The target is the peptidase S24/S26A/S26B/S26C domain-containing protein of Snodgrassella alvi.

Target sequence: MVEVSEKWARNNIGNNLKSISIITASGDSMHPTFHNGDWLFVDQTINFYEGDGIYVFASAIGLKVKRLQRALNGDLWVVSDNKAYTIDVIPKSELDTIKICGKVVATLRLERI

Starting binder sequence: SARRERYEAFQEAQRQAVLRVYEEAERRNGGDLDVDEEVQAEIRAALRRVQREYGMEPPEVPV

Computed backbone of the complex, before any changes:
């Protein structure tokens, strides 16, 4: 799903490099989609919700990386892909409490020892 | 600021290192790019080299 791919590389790294930022994931809440220490490629031009996906966003507690899903009633689900974690819900009336900074478009898995 | 400029240069160097790996892999495959485990290992090595050169790492963001 979120892996470095030929098409992504041609369209994003080669043609739109300045919009891509590389960050390191810290923590296990998105396992198995990506793991602690993985490098994430973030497209900063997607600074808005454009559908189900993994986003970097600013919240009251700082920057976070999570799956965002918009519910039918307009609420925003903040989803950890690791099922040991609970889903946080931001009511639609409180969506201005977060600021989407970019969308994760690729991951690069750190080799395990 | 000087600190921000250095950070942006680091990110740009990382992007260019990744691009170079992809361009070389594409040339090896006659214009086709298949991002397999070998290409991913090359990308990791290229990024590590840039990180060592700059003495920096990509910022950590909690998940």
């Amino acid at each position: 799903m979120v892996e470095v791919s030929e098409k992504w590389a041609r369209n994003n790294i080669g043609n739109n490099l300045k919009s891509i930022s590389i960050i390191t994931a810290s923590g296990d809440s998105m396992h198995p989609t990506f793991h602690n220490g993985d490098w994430l490629f973030v497209d900063q031009t997607i600074n808005f919700y454009e559908g189900d996906g993994i986003y970097v966003f600013a919240s009251a507690i700082g920057l976070k990386v999570k799956r965002l899903q918009r519910a039918l009633n307009g609420d925003l689900w903040v989803v950890s892909d690791n099922k040991a974690y609970t889903i946080d819900v931001i009511p639609k009336s409180e969506l201005d409490t977060i600021k989407i900074c970019g969308k994760v478009v690729a991951t690069l898995r750190l080799e395990r020892i | 600021s000087a600190r921000r400029e250095r950070y942006e240069a680091f990110q740009e160097a990382q992007r260019q290192a990744v691009l170079r790996v992809y361009e070389e892999a594409e040339r090896r495959n006659g214009g086709d790019l298949d991002v397999d485990e070998e290409v991913q290992a090359e990308i990791r090595a290229a990024l590590r080299r840039v990180q060592r050169e700059y003495g920096m790492e990509p910022p950590e963001v909690p998940v």

All structures and binding outcomes here are computed predictions, and none has been measured experimentally.

The first mutant carries Y22F, in the binder's first helix, and P58I, in the loop before its terminal strand. Y22 lies against target V4 and A9, and P58 against target I22, I23 and W39. The modelled interface improves. I58 keeps proline's partners, while F22 adds target W8 and I13, a nonpolar patch that plausibly suits an aromatic ring. Both replacements enter the parent sequence, the running best on which each new mutant is built.

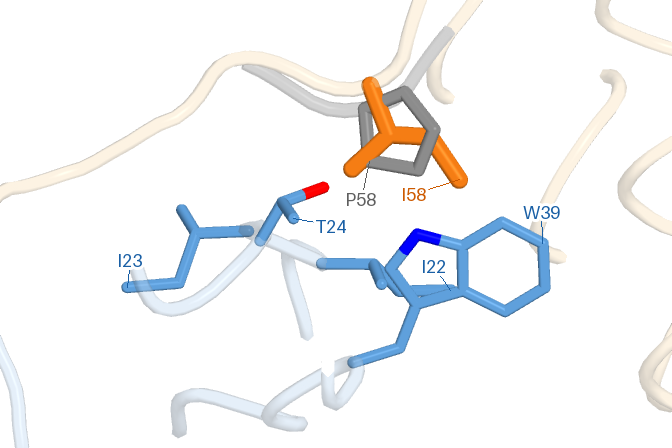
P58I beside target I22, I23, T24 and W39, with the old side chain gray, the new one orange and target residues blue. Dashes in these pictures mark polar contacts in a single prediction; the text counts only contacts that most of the models share.

Q14F and R48I replace a first-helix glutamine that grazes target I22 and a second-helix arginine that grazes target W39 and L110. This mutant is a poorer predicted binder. Both new side chains make contact, but binder L47 leaves target I22 and I58 loses its backbone hydrogen bond to target T24. Added hydrophobic bulk may disturb neighboring contacts.

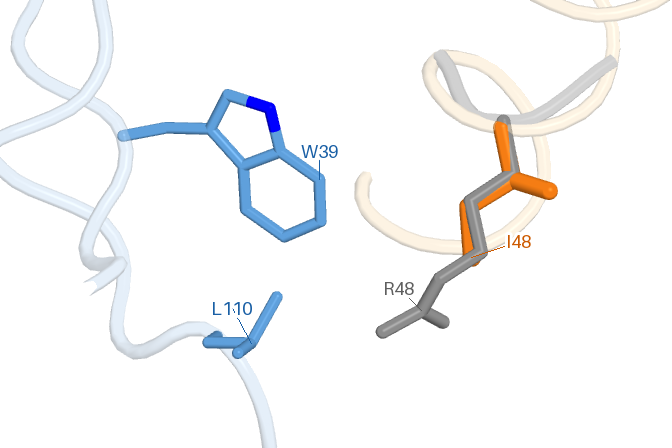
R48I with target W39 and L110.

The next mutant combines F22Y, Q40S and E60I. F22 occupies the target's V4 patch, Q40 in the second helix touches target L108, and E60 in the strand touches target T24 and S26. The modelled interface deteriorates. Tyrosine keeps all of phenylalanine's partners, but S40 scarcely reaches L108 and I60 loses S26, so reduced contact may be responsible.

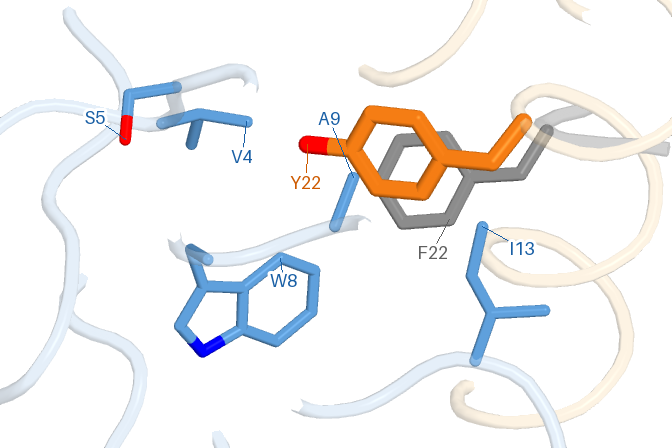
F22Y among target V4, S5, W8, A9 and I13.

Q40R and R48F both alter the second helix, where Q40 meets target L108 and R48 skims target W39 and L110. The result is a better predicted binder, and both are retained. R40 keeps L108, forms a salt bridge with target E3 and hydrogen-bonds to the target V4 backbone, while F48 rests against W39. Charge pairing and aromatic packing could each contribute.

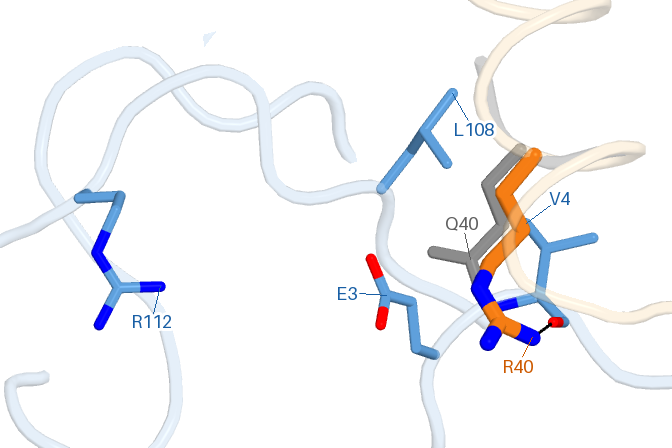
Q40R near target E3, V4, L108 and R112.

Q14G removes a side chain at the edge of target I22, F48R replaces the ring against target W39, and I58P changes a residue touching target I22, I23 and W39. The modelled interface holds roughly level, and the parent sequence stands. P58 loses I22 and W39, but R48 keeps W39 and hydrogen-bonds to the target L110 backbone. Losses and gains may cancel; neither F48 nor I58 appears indispensable.

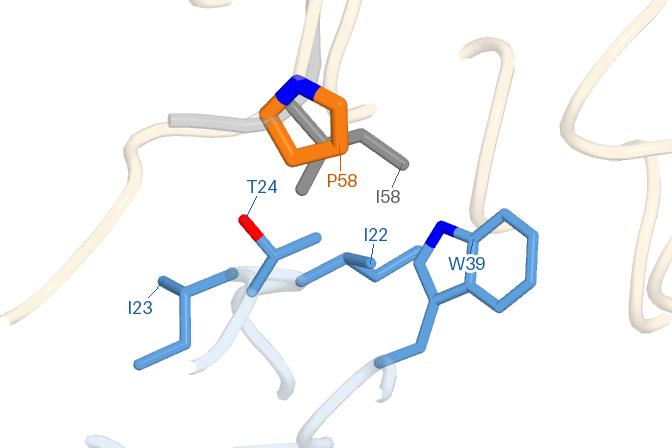
I58P beside target I22, I23, T24 and W39.

Q14L, E23I and E60P come next. Q14 only brushes target I22, E23 in the first helix has no stable partner, and E60 contacts target T24 and S26. The modelled interface improves, and all three join the parent sequence. L14 settles against I22, binder I23 stays clear of the target, and P60 makes only faint contact. Leucine may supply useful packing while proline stiffens the strand. The gain comes even though binder R40 loses its salt bridge.

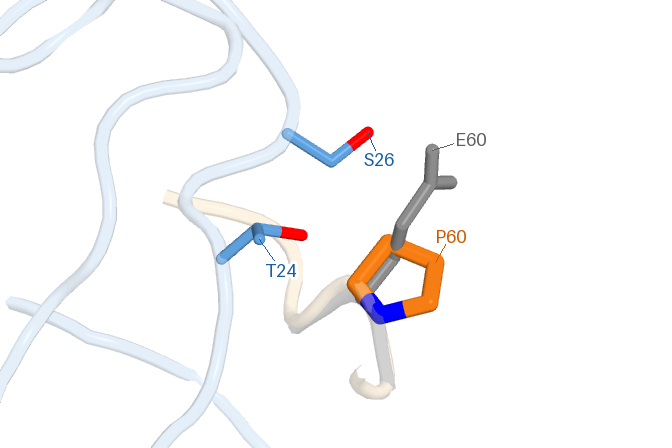
E60P next to target T24 and S26.

Another mutant carries Q11T, L19Y and P62A. In the first helix, Q11 hydrogen-bonds to target S21 and the I22 backbone, and L19 touches target I13 and N16; P62 pairs with the target V65 backbone. It is a poorer predicted binder. Y19 adds target L17 and A62 keeps the pairing, but T11 loses glutamine's hydrogen bonds, probably because it is too short.

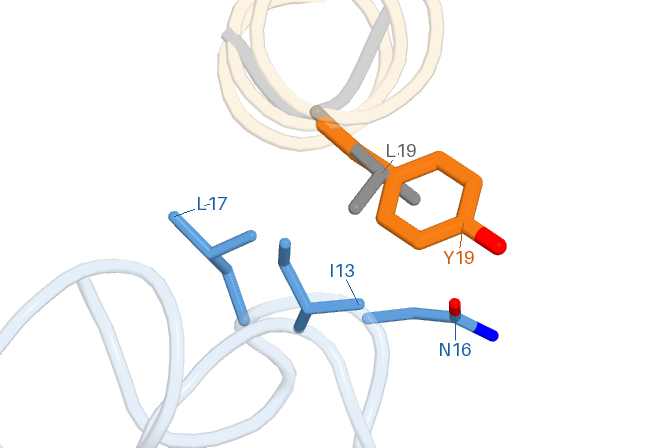
L19Y with target I13, N16 and L17.

R15L and D32Q remove opposite charges. R15, in the first helix, lies along target L17, K18 and I20 and hydrogen-bonds to the I20 backbone; D32, in the loop between the helices, forms a salt bridge with target R10 close to the acidic target E6. The modelled interface deteriorates. L15 keeps nonpolar contacts but cannot supply that hydrogen bond, and Q32 has no lasting partner. Either polar loss could matter.

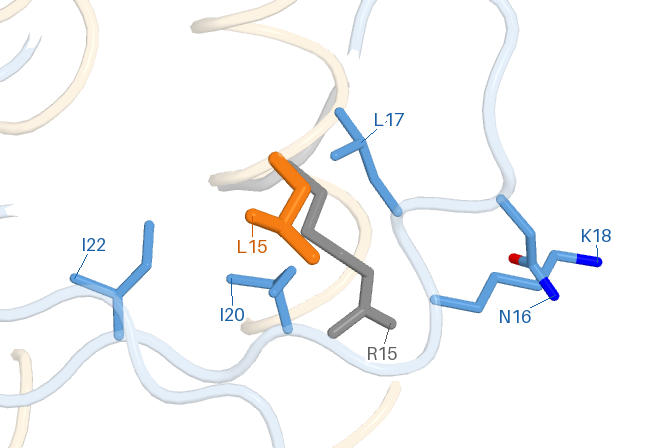
R15L among target N16, L17, K18, I20 and I22.

E37D and L47I are conservative replacements in the second helix, at residues touching target R112 and W39, respectively. Together they give a poorer predicted binder. The shorter D37 no longer reaches R112, while I47 still meets W39. Lost reach may be the cause, or isoleucine's branching near the backbone, which suits helices less well.

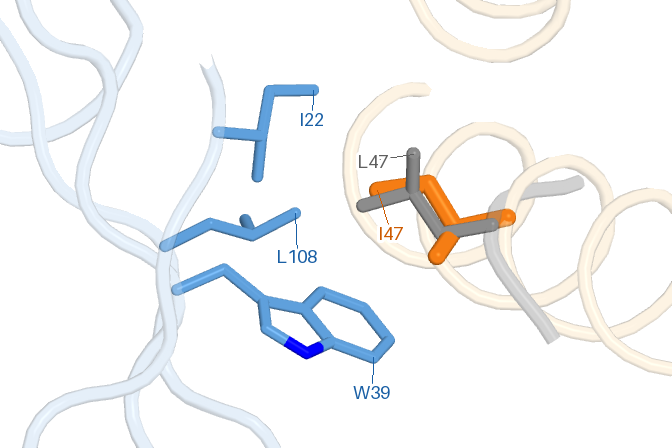
L47I near target I22, W39 and L108.

R44M and L47F change two second-helix residues that contact target W39, of which R44 also touches target L108 and hydrogen-bonds to the target backbone at R109 and L110. The modelled interface deteriorates. F47 adds target I22 and M44 lies against W39 and L110, but the hydrogen bonds vanish. The new packing apparently cannot compensate.

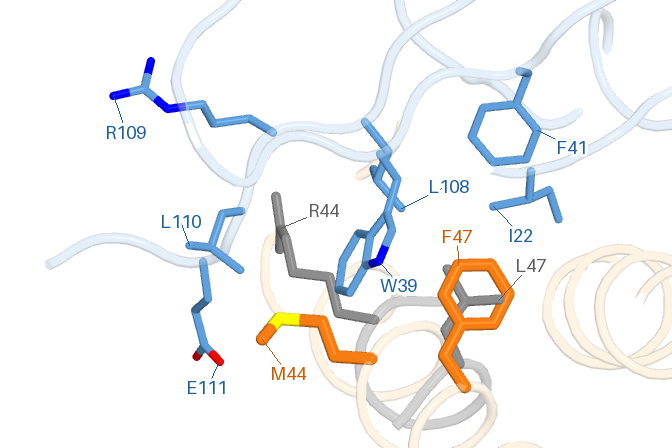
R44M and L47F with target I22, W39, F41 and L108 through E111.

R40Y accompanies V61A and V63A. R40 touches target E3 and L108. V61 sits among target I23, L63, K64 and V65, and the terminal V63 among target A25, G27, S29, M30 and F34. This is a much poorer predicted binder. Y40 trades E3 for target V4, and both alanines keep backbone hydrogen bonds but lose the valines' packing. Strand pairing alone seems insufficient, although Y40 may share the cost.

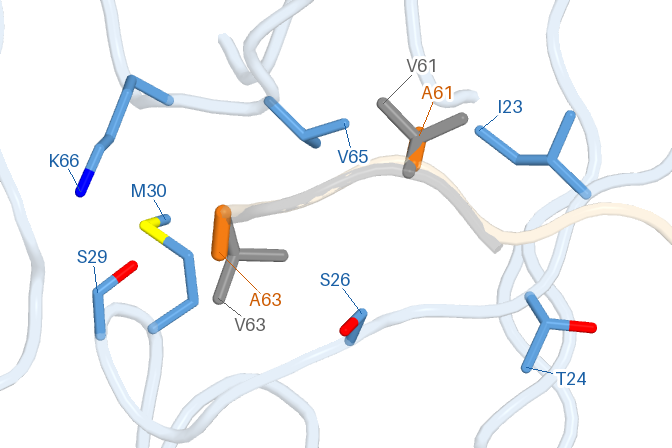
V61A and V63A beside target I23, T24, S26, S29, M30, V65 and K66.

E37I replaces the glutamate against target R112, and V63M the valine in the pocket around target M30. The modelled interface is essentially unchanged, so the parent sequence stays. I37 still touches R112, and M63 preserves the backbone hydrogen bonds while extending to target D28 and H35. The pocket seems to accept a flexible chain, but more contact need not mean stronger predicted binding.

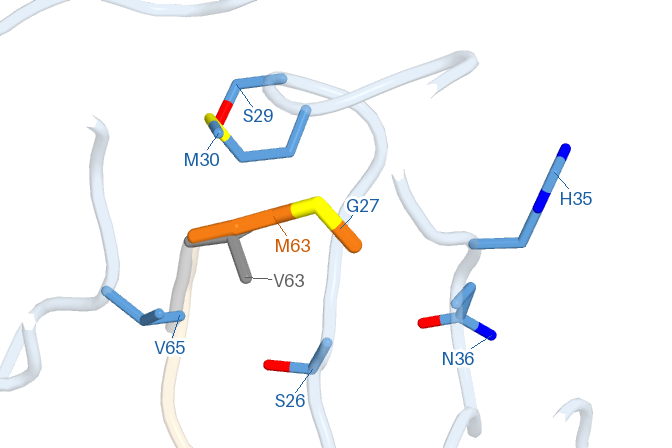
V63M with target S26, G27, S29, M30, H35, N36 and V65.

V18A and E26S shorten two first-helix residues, V18 against target L17 and E26 at the fringe of target R10 and I13. The modelled interface deteriorates sharply. Neither new residue holds a contact. Since E26 was peripheral, the loss of valine's nonpolar bulk is the likelier cause.

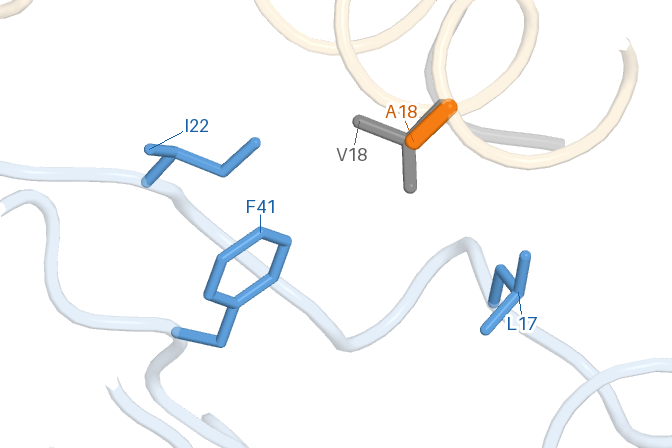
V18A near target L17, I22 and F41.

V18N makes the residue facing target L17 polar, and L47I again alters the leucine against target W39. A much poorer predicted binder results. N18 loses contact, the binder shifts on the target, and binder L19 parts from target I13. L47I cost less when paired with E37D, which suggests that position 18 needs a hydrophobic side chain.

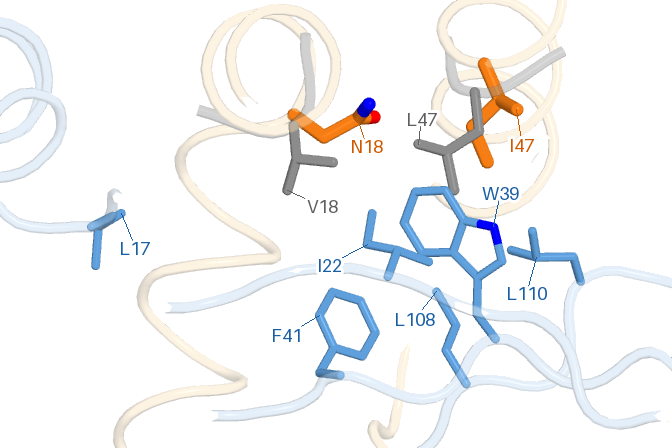
V18N and L47I with target L17, I22, W39, F41, L108 and L110.

L14A trims the side chain against target I22, while V63F enlarges the one beside target M30. The modelled interface deteriorates greatly. A14 hardly reaches I22, and F63 abandons the pocket and its backbone hydrogen bonds to lie against target L63. A rigid ring probably cannot fit where methionine could.

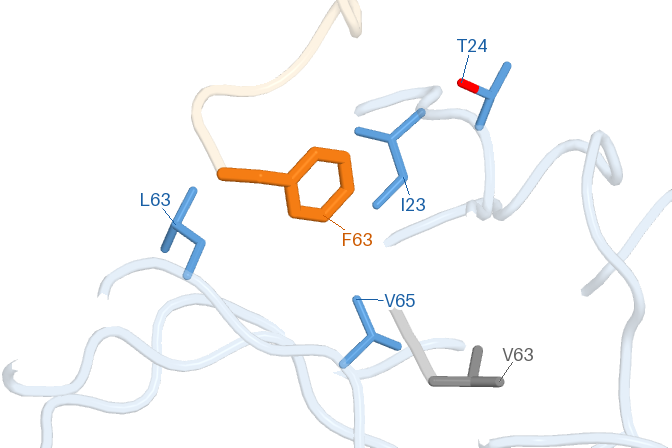
V63F with target I23, T24, L63 and V65, with the old binder overlaid on the new pose.

L14I and R40N act on the leucine touching target I22 and the arginine touching target E3 and L108. The mutant is a much poorer predicted binder. I14 keeps I22 and N40 keeps L108, but E3 is released and binder R15 leaves target I20. Losing a positive charge near E3 may hurt, though these modest contact changes do not explain so large a decline.

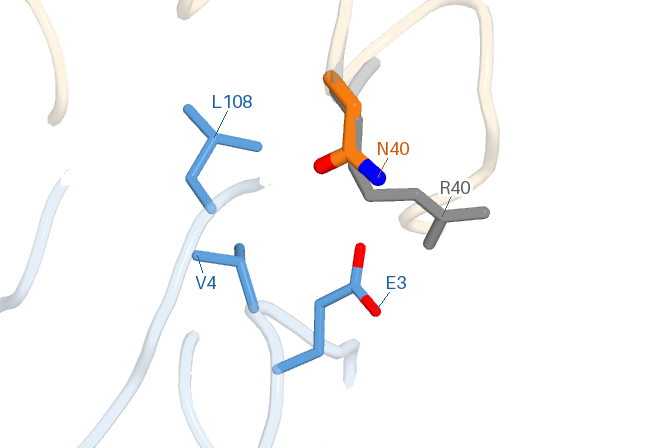
R40N beside target E3, V4 and L108.

R15I and F48Y replace the arginine hydrogen-bonded to the target I20 backbone and the ring against target W39 and L110. The modelled interface deteriorates. I15 adds target I22 and F41 but forfeits the hydrogen bond, and Y48 loses L110. As with R15L, nonpolar contact seems an inadequate substitute for arginine.

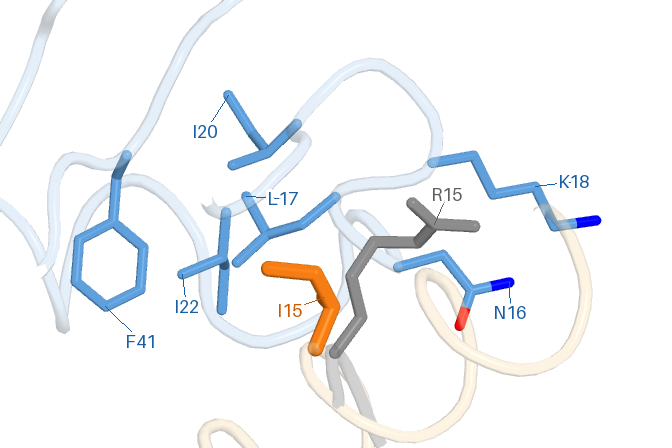
R15I among target N16, L17, K18, I20, I22 and F41.

D32A, F48L and V63A shrink the residues at target R10, at W39 and L110, and in the M30 pocket, respectively. They yield a poorer predicted binder. The salt bridge disappears, L48 just grazes W39, and A63 keeps its backbone hydrogen bonds but rests only against M30. The decline is milder than when V63A accompanied V61A and R40Y, hinting that one or both of those added to that loss.

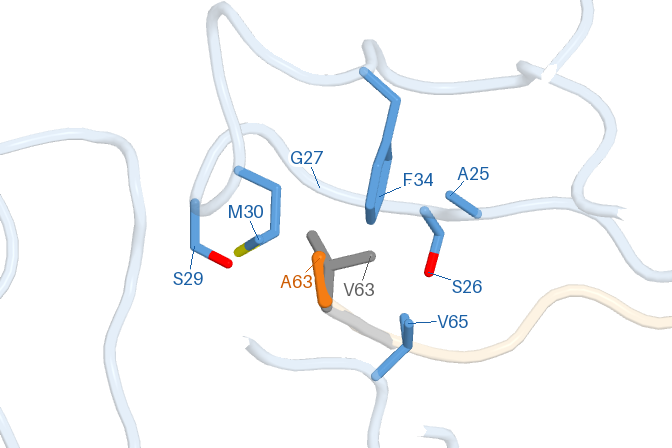
V63A with target A25, S26, G27, S29, M30, F34 and V65.

L33R changes a loop residue against target A9 and R10, and R44K the arginine bonded to the target backbone at R109 and L110. The modelled interface deteriorates. R33 gives up leucine's packing, making only a backbone hydrogen bond to target E6. K44 touches target W39 and L110 but, like methionine, loses arginine's hydrogen bonds, so charge alone probably does not suffice.

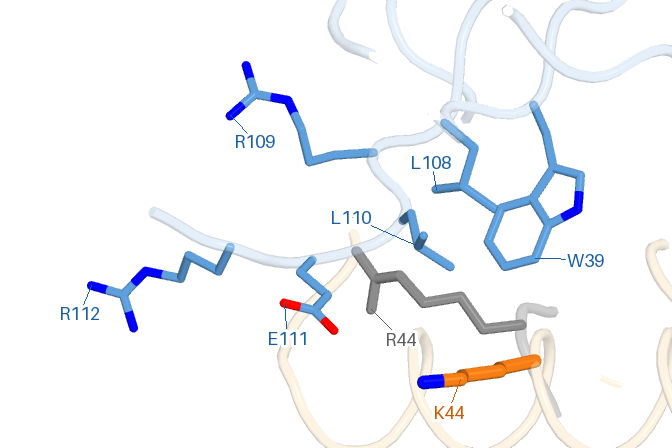
R44K with target W39 and L108 through R112.

The best design is the parent sequence carrying Q14L, Y22F, E23I, Q40R, R48F, P58I and E60P. It is a far better predicted binder than the start, and its interface is modelled with confidence.

Final binder sequence: SARRERYEAFQEALRQAVLRVFIEAERRNGGDLDVDEEVRAEIRAALFRVQREYGMEIPPVPV

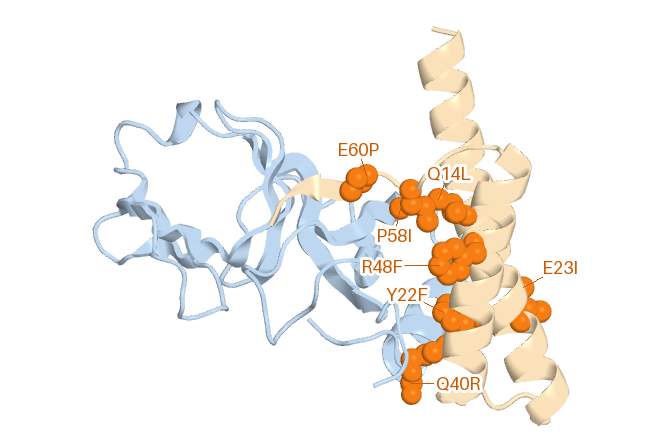
The final complex, with the target pale blue, the binder pale orange and side chains that differ from the start as orange spheres.

Because the replacements came in groups, individual preferences remain inferences. The predictions favor a terminal binder strand paired with the target backbone at T24, S26 and V65, with valine at binder position 61 and valine or methionine at 63. On the first helix, they favor nonpolar L14, V18 and F22 against target I22, L17 and the V4 patch, with Q11 and R15 long enough to hydrogen-bond to the target backbone. On the second, they favor R40 near target E3, R44 reaching the target backbone at R109 and L110, and L47 and F48 against target W39, although arginine may also serve at 48. Between the helices, binder D32 and L33 suit target R10 and A9. The predictions argue against a small or polar residue at binder position 18, alanine at 61, alanine or phenylalanine at 63, and trading side-chain hydrogen bonds for hydrophobic bulk.